Designing a minibinder against a Micromonas assembly factor

A leucine on one of the target's strands lies in the middle of this site, with nonpolar neighbours around it and charged residues at the rim. The target is NADH dehydrogenase [ubiquinone] 1 alpha subcomplex assembly factor 3 from Micromonas, possibly just one domain of it.

Target sequence: MGAGGSSVIDTYTERGFVVGGVEHRGSVFLYQDMTLLWKVKDIAEVTQASLTAAHALRPPPDLLIVGCGARIGALPRETAEFFRDGETAVEVLDTPNAVATYNILVQEGRSVAAAMILPRTEG

Starting binder, 67 residues: SEEELAALFRRLFGVSLSEFRNRPEVANRVLGLKPEEAEALSEAEIEAKKKAFLDVVEDMAEGYYNQ

All structures and outcomes here are computed predictions, not experimental measurements. That leucine is the target's Leu36, initially touched by binder Leu8, Leu12, Met60 and Tyr64. Each step mutates the template, meaning the best binder so far, and is compared with it.

1. Q: What does L31M/M60F do to the starting design?

A: By the model, binding is about as likely, so the template stays. Binder Phe60 keeps methionine's contacts with target Phe29 and Leu36 and adds Ala53, while binder Leu8 loses Leu36. Position 31 grazes target Thr52 and Phe82 either way. A ring seems tolerable at 60.

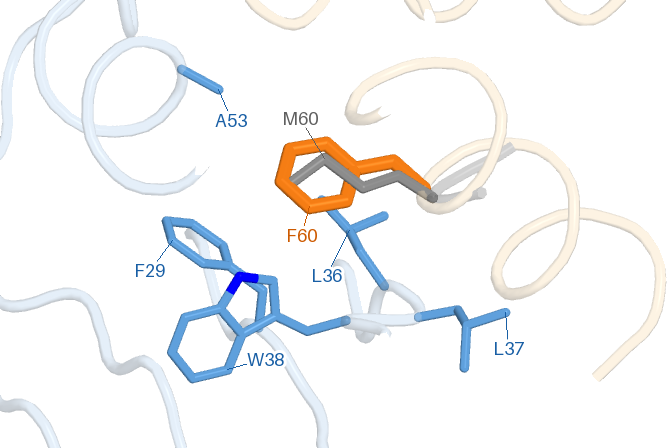
M60F near target Phe29, Leu36, Leu37, Trp38 and Ala53, with the old side chain gray, the new one orange and target residues blue. Each close-up shows one of several predicted models, with close polar atoms joined by dashes; the discussion ignores those that don't recur across predictions.

2. Q: How does F13I/G32I fare?

A: It is far less likely to bind, by the model, which cannot place it confidently. Binder Phe13 had covered target Ala53, Ala56 and Leu57, and Gly32 sat in a loop skimming target Phe82. Losing the ring or stiffening the loop could be responsible.

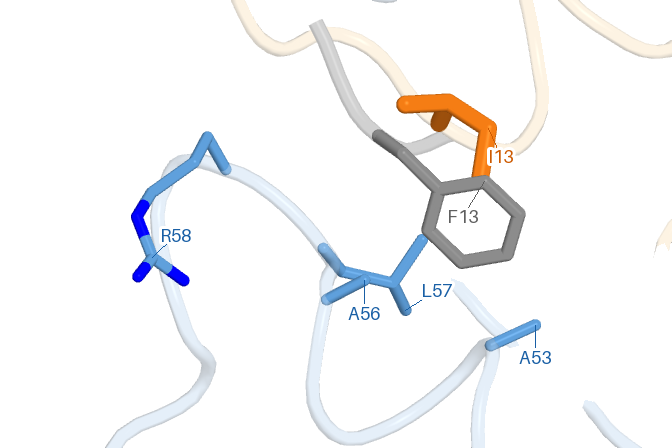
F13I with target Ala53, Ala56, Leu57 and Arg58.

3. Q: What about V30I/A44E/V56Q?

A: The model makes this more likely to bind, and it becomes the template. Binder Ile30 rests against target Ala56, which valine only brushed, although binder Phe53 loses that contact. Binder Gln56 hydrogen-bonds to the backbone of target Ala49, as a valine side chain cannot. Position 44 stays off the target. Individual credit cannot be assigned.

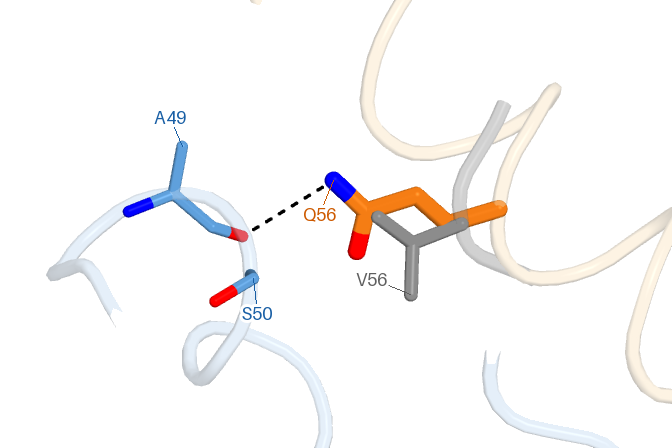
V56Q with target Ala49 and Ser50.

4. Q: What follows from L12N/F13L?

A: Binding becomes far less likely in the model. Binder Asn12 keeps target Tyr31 and the backbone hydrogen bond to Arg58, but loses Met34, Leu36 and Leu57. Binder Leu13 holds only target Ala56. A polar residue and a smaller one probably leave this nonpolar patch poorly covered.

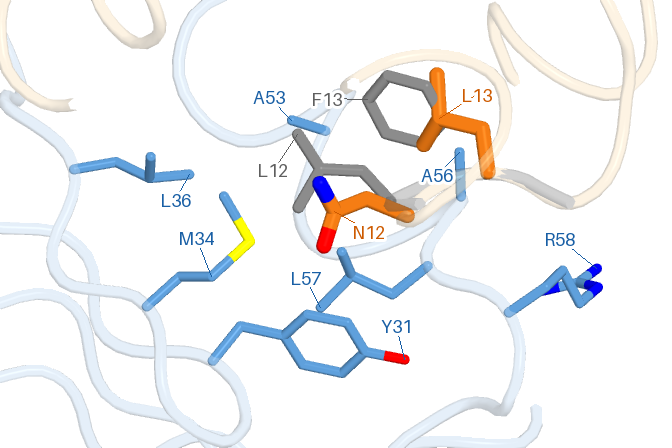
L12N/F13L with target Tyr31, Met34, Leu36, Ala53, Ala56, Leu57 and Arg58.

5. Q: Where does R29Y/L31Y lead?

A: To a design less likely to bind, by the model. Binder Tyr29 replaces a like-charge approach to target Arg58 with a hydrogen bond, and binder Tyr31 still only grazes target Thr52 and Phe82. These contacts do not explain the decline.

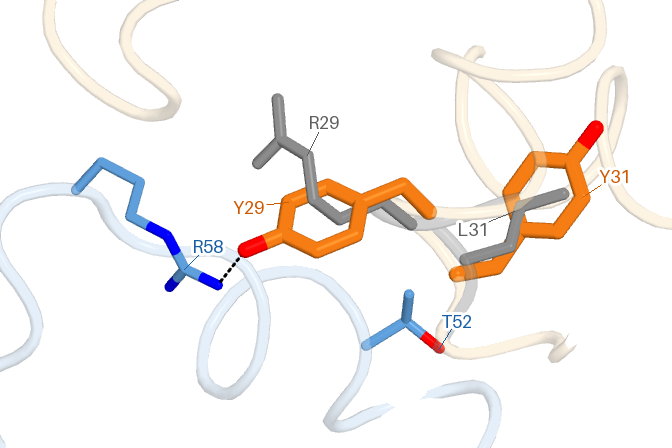
R29Y/L31Y with target Thr52 and Arg58.

6. Q: And Q56V/V57L?

A: The model rates it less likely to bind. Binder Val56 gives up the hydrogen bond to target Ala49, and position 57 has no lasting contact before or after. Binder Met60 gains packing and a backbone bond with target Leu37, apparently without compensating.

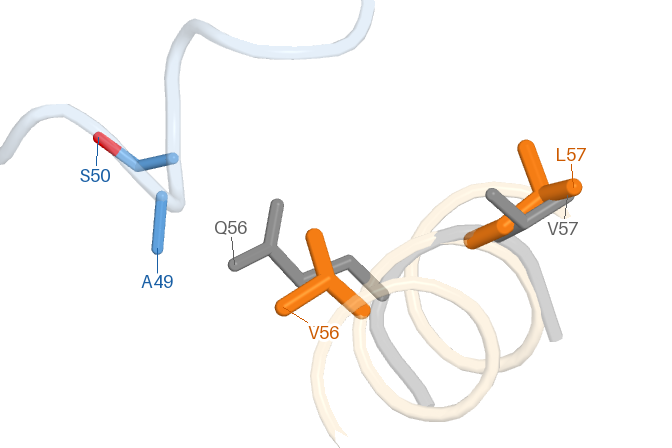
Q56V/V57L with target Ala49 and Ser50.

7. Q: What is the effect of L12M/F13Y/Q67E?

A: Modelled binding is far less likely. Binder Met12 loses target Tyr31, and binder Glu67 leaves target His24. Binder Tyr13 keeps phenylalanine's contacts and hydrogen-bonds to the backbone of target Ala53. Burying its hydroxyl may carry a cost, but any of the mutations could contribute.

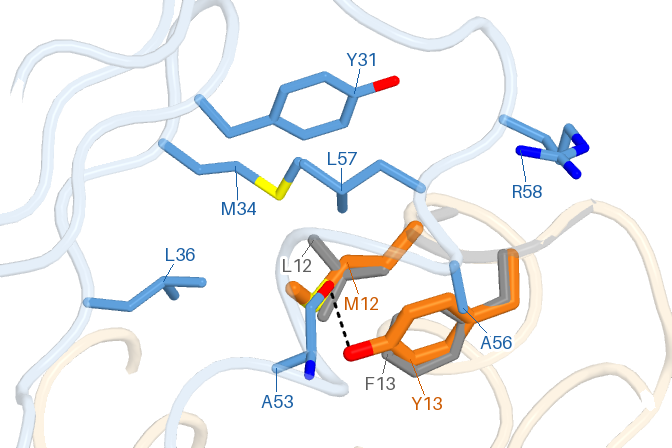
L12M/F13Y with target Tyr31, Met34, Leu36, Ala53, Ala56, Leu57 and Arg58.

8. Q: How does E4Q/S18E compare?

A: It is more likely to bind, by the model, and is carried forward. Neither binder position touches the target steadily, before or after, so contacts offer no explanation. An effect on the binder's own helices is conceivable.

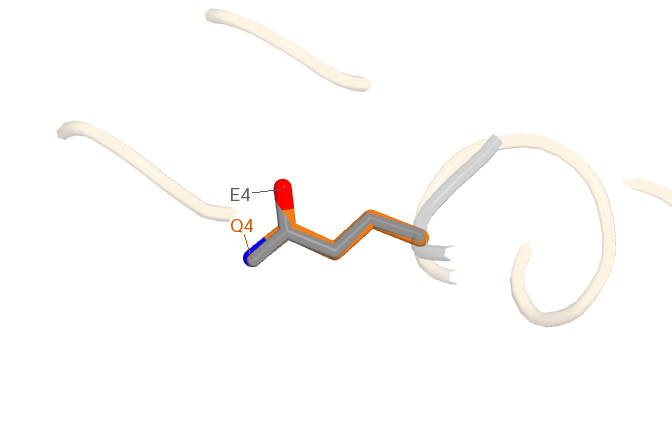
E4Q, with no target residue close enough to draw.

9. Q: What happens with A48K/V57L/G63A?

A: The modelled likelihood of binding hardly moves, and the template stands. Binder Ala63 puts a methyl against target Leu37, which glycine barely reached; positions 48 and 57 make no steady contact. Binder Met60 also gains Leu37 but loses target Ala53, and binder Leu12 loses target Tyr31. Gains and losses may cancel.

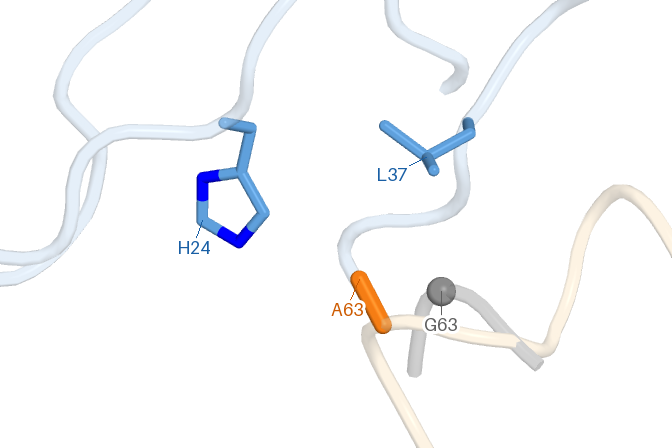
G63A with target His24 and Leu37.

10. Q: What comes of D59E/Q67L?

A: The design is less likely to bind, by the model. Binder Glu59 still touches target Lys39 but loses aspartate's salt bridge, suggesting that reach matters as well as charge. Binder Leu67 settles on target His24, which glutamine only skims in this template.

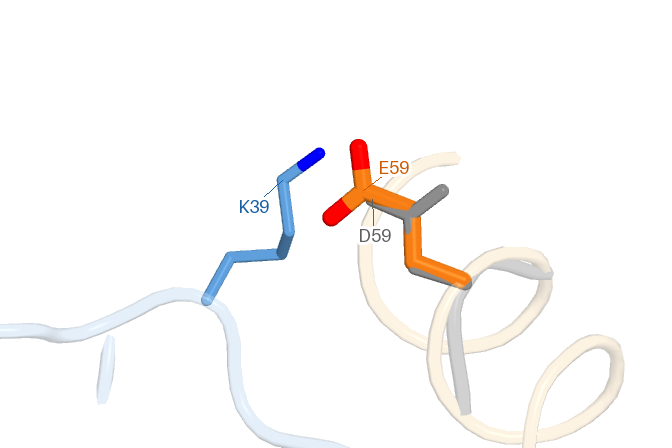
D59E with target Lys39.

11. Q: How is Q4E/R23N/Q56V judged?

A: Far less likely to bind, according to the model. Binder Val56 trades the hydrogen bond to target Ala49 for contact with Ser50, and binder Met60 loses target Ala53. Positions 4 and 23 remain off the interface, though indirect effects cannot be excluded.

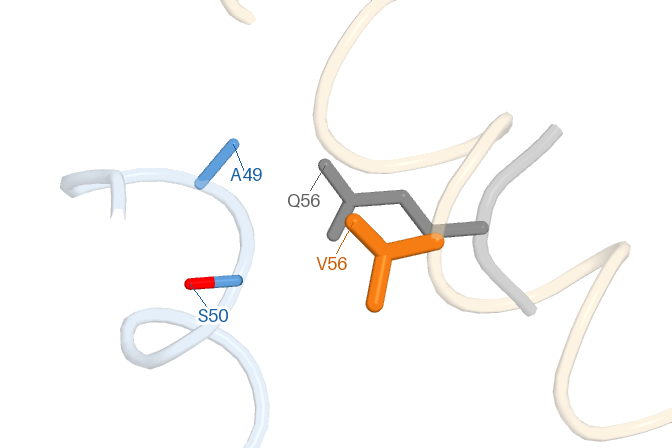
Q56V with target Ala49 and Ser50.

12. Q: What does L12M/F13L bring?

A: A lower likelihood of binding, by the model. Binder Met12 reaches target Phe29 but loses Tyr31 and Met34. Binder Leu13 again keeps Ala56 and loses Ala53 and Leu57 of the target. Both remain nonpolar, so shape probably matters too.

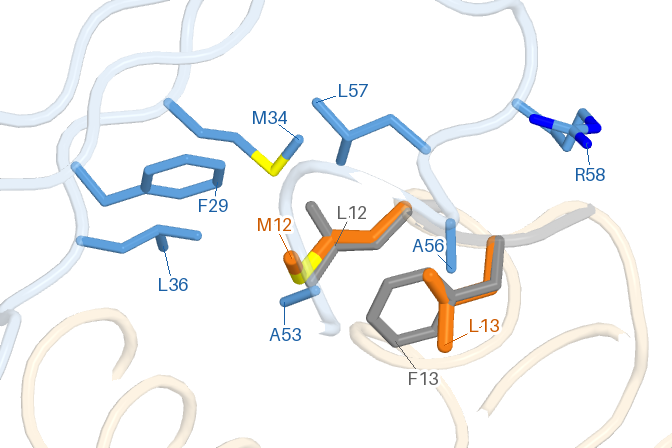
L12M/F13L with target Phe29, Met34, Leu36, Ala53, Ala56, Leu57 and Arg58.

13. Q: What about M60W/Y64N?

A: The model finds it far less likely to bind. Binder Trp60 touches the same residues as methionine, while Asn64 loses target Met34. The binder's Leu8 and Ile30 contacts and Gln56 hydrogen bond also disappear. The bulky indole may shift the binder, or the tyrosine ring may be missed.

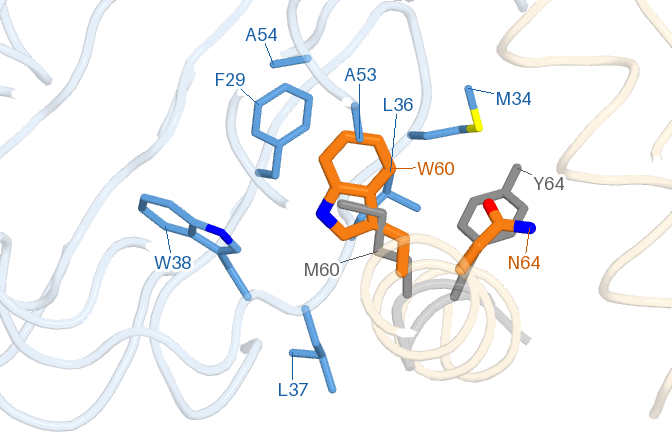
M60W/Y64N with target Phe29, Met34, Leu36, Leu37, Trp38, Ala53 and Ala54.

14. Q: How does Q56V/V57L fare on the present template?

A: Here it is far less likely to bind, by the model. Binder Val56 again loses the bond to target Ala49, with Leu57 making no steady contact. New hydrogen bonds from binder Met60 and Gln67 to the backbone of target Leu37 and Thr35 seem unable to compensate.

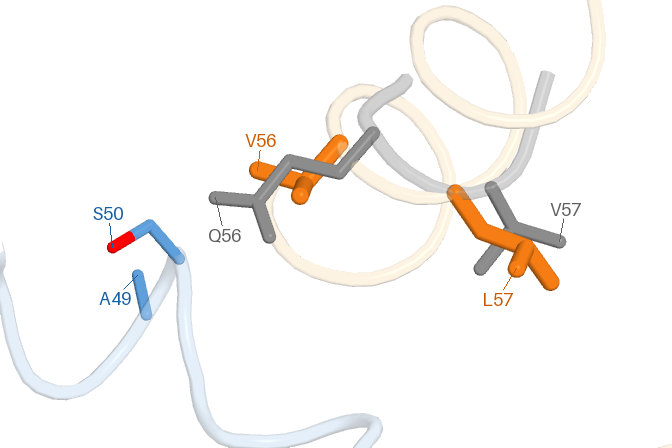
Q56V/V57L with target Ala49 and Ser50.

15. Q: What is the result of L12F/M60Y?

A: Binding is far less likely, by the model. Binder Phe12 retains all of leucine's partners, while Tyr60 exchanges target Phe29 for Trp38. Contacts alone hardly explain so large a drop; crowding around target Leu36 is one possibility.

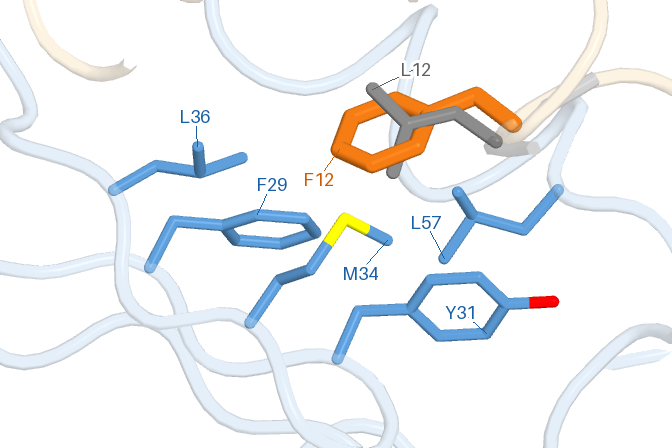
L12F with target Phe29, Tyr31, Met34, Leu36 and Leu57.

16. Q: Where does A6Q/G63A take us?

A: The model considers it more likely to bind, making it the template. Binder Ala63 again meets target Leu37, and alanine generally suits a helix better than glycine. Binder Gln6 stays off the target, and Met60 loses target Phe29 and Ala53. Since G63A also appeared in the level result of step 9, it cannot claim sole credit.

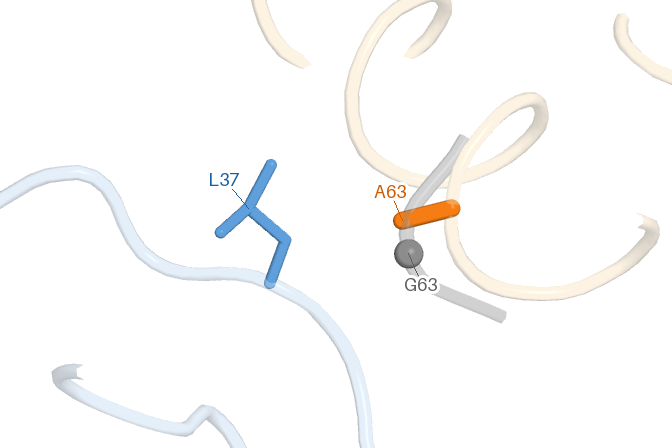
G63A with target Leu37.

17. Q: And Q6K/Q56V?

A: This is far less likely to bind in the model. Binder position 6 still has no steady contact, and Val56 merely brushes target Ala49 and Ser50. The missing hydrogen bond is a plausible cause, even though binder Met60 regains target Phe29.

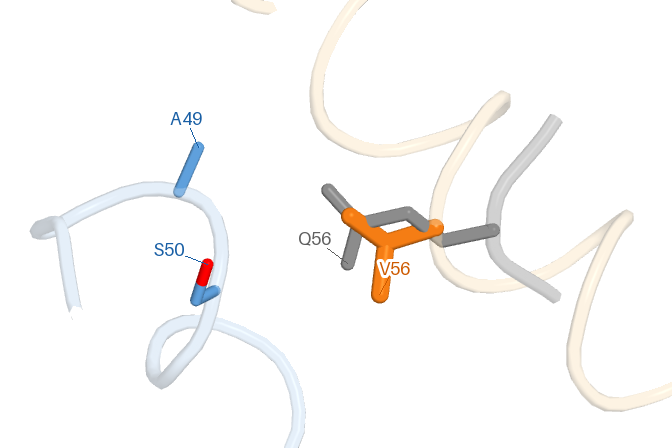
Q56V with target Ala49 and Ser50.

18. Q: What does L12V/F53V/D59R do?

A: It makes binding far less likely, by the model. Binder Val12 keeps only its backbone bond to target Arg58, and binder Val53 loses target Ala53. Binder Arg59 abandons target Lys39, as expected of like charges. New contacts from binder Arg29 and Ile30 apparently cannot offset these losses.

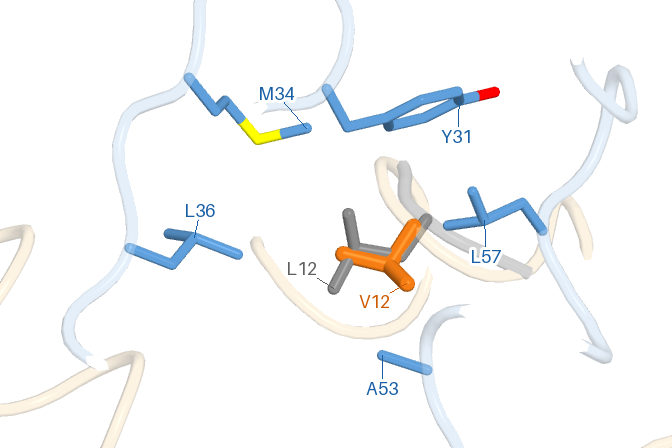
L12V with target Tyr31, Met34, Leu36, Ala53 and Leu57.

19. Q: What does Q56V/V57L do with Gln6 and Ala63 in place?

A: By the model, the design is far less likely to bind. Binder Val56 has no lasting contact, Leu57 grazes target Ala53, and Met60 gains target Trp38. Every return to valine at 56 accompanies a decline, which points to the glutamine's hydrogen bond, although Q56V never appears alone.

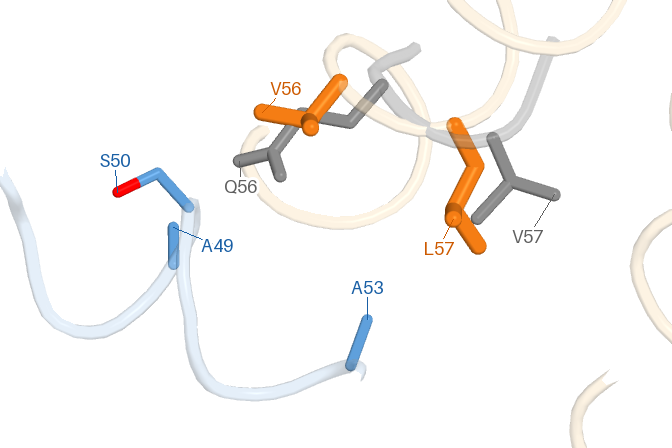
Q56V/V57L with target Ala49, Ser50 and Ala53.

The best design comes from step 16 and carries E4Q/A6Q/S18E/V30I/A44E/V56Q/G63A. Its interface is confidently predicted, and the model makes it far more likely to bind than the start.

Final binder: SEEQLQALFRRLFGVSLEEFRNRPEVANRILGLKPEEAEALSEEEIEAKKKAFLDQVEDMAEAYYNQ

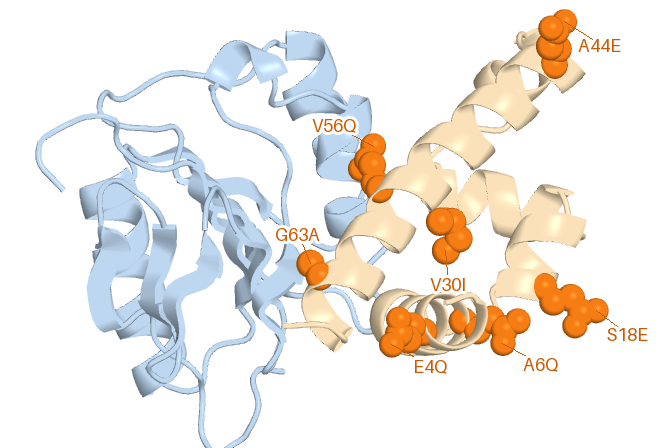
The final complex, with the target pale blue, the binder pale orange and side chains that differ from the start as orange spheres.

What does this target want? Allowing that mutations always came in groups, the predictions favor closely fitted nonpolar side chains at the centre. Binder Leu12 covers target Tyr31, Met34, Leu36 and Leu57, and binder Phe13 covers target Ala53, Ala56 and Leu57. Binder Leu8, Met60 and Tyr64 surround target Leu36, with phenylalanine apparently tolerated at 60. Binder Ile30, Phe53 and Ala63 extend the packing to target Ala56, Thr52 and Leu37, respectively.

At the rim, the predictions favor a glutamine at binder position 56 to reach the backbone of target Ala49, and an aspartate at 59 for target Lys39. Binder Arg11 and Lys34 pair with target Asp33 and Asp85, though neither was varied. The predictions argue against replacing binder Leu12 or Phe13, valine at 56, glutamate or arginine at 59, and combinations that put tryptophan or tyrosine at 60.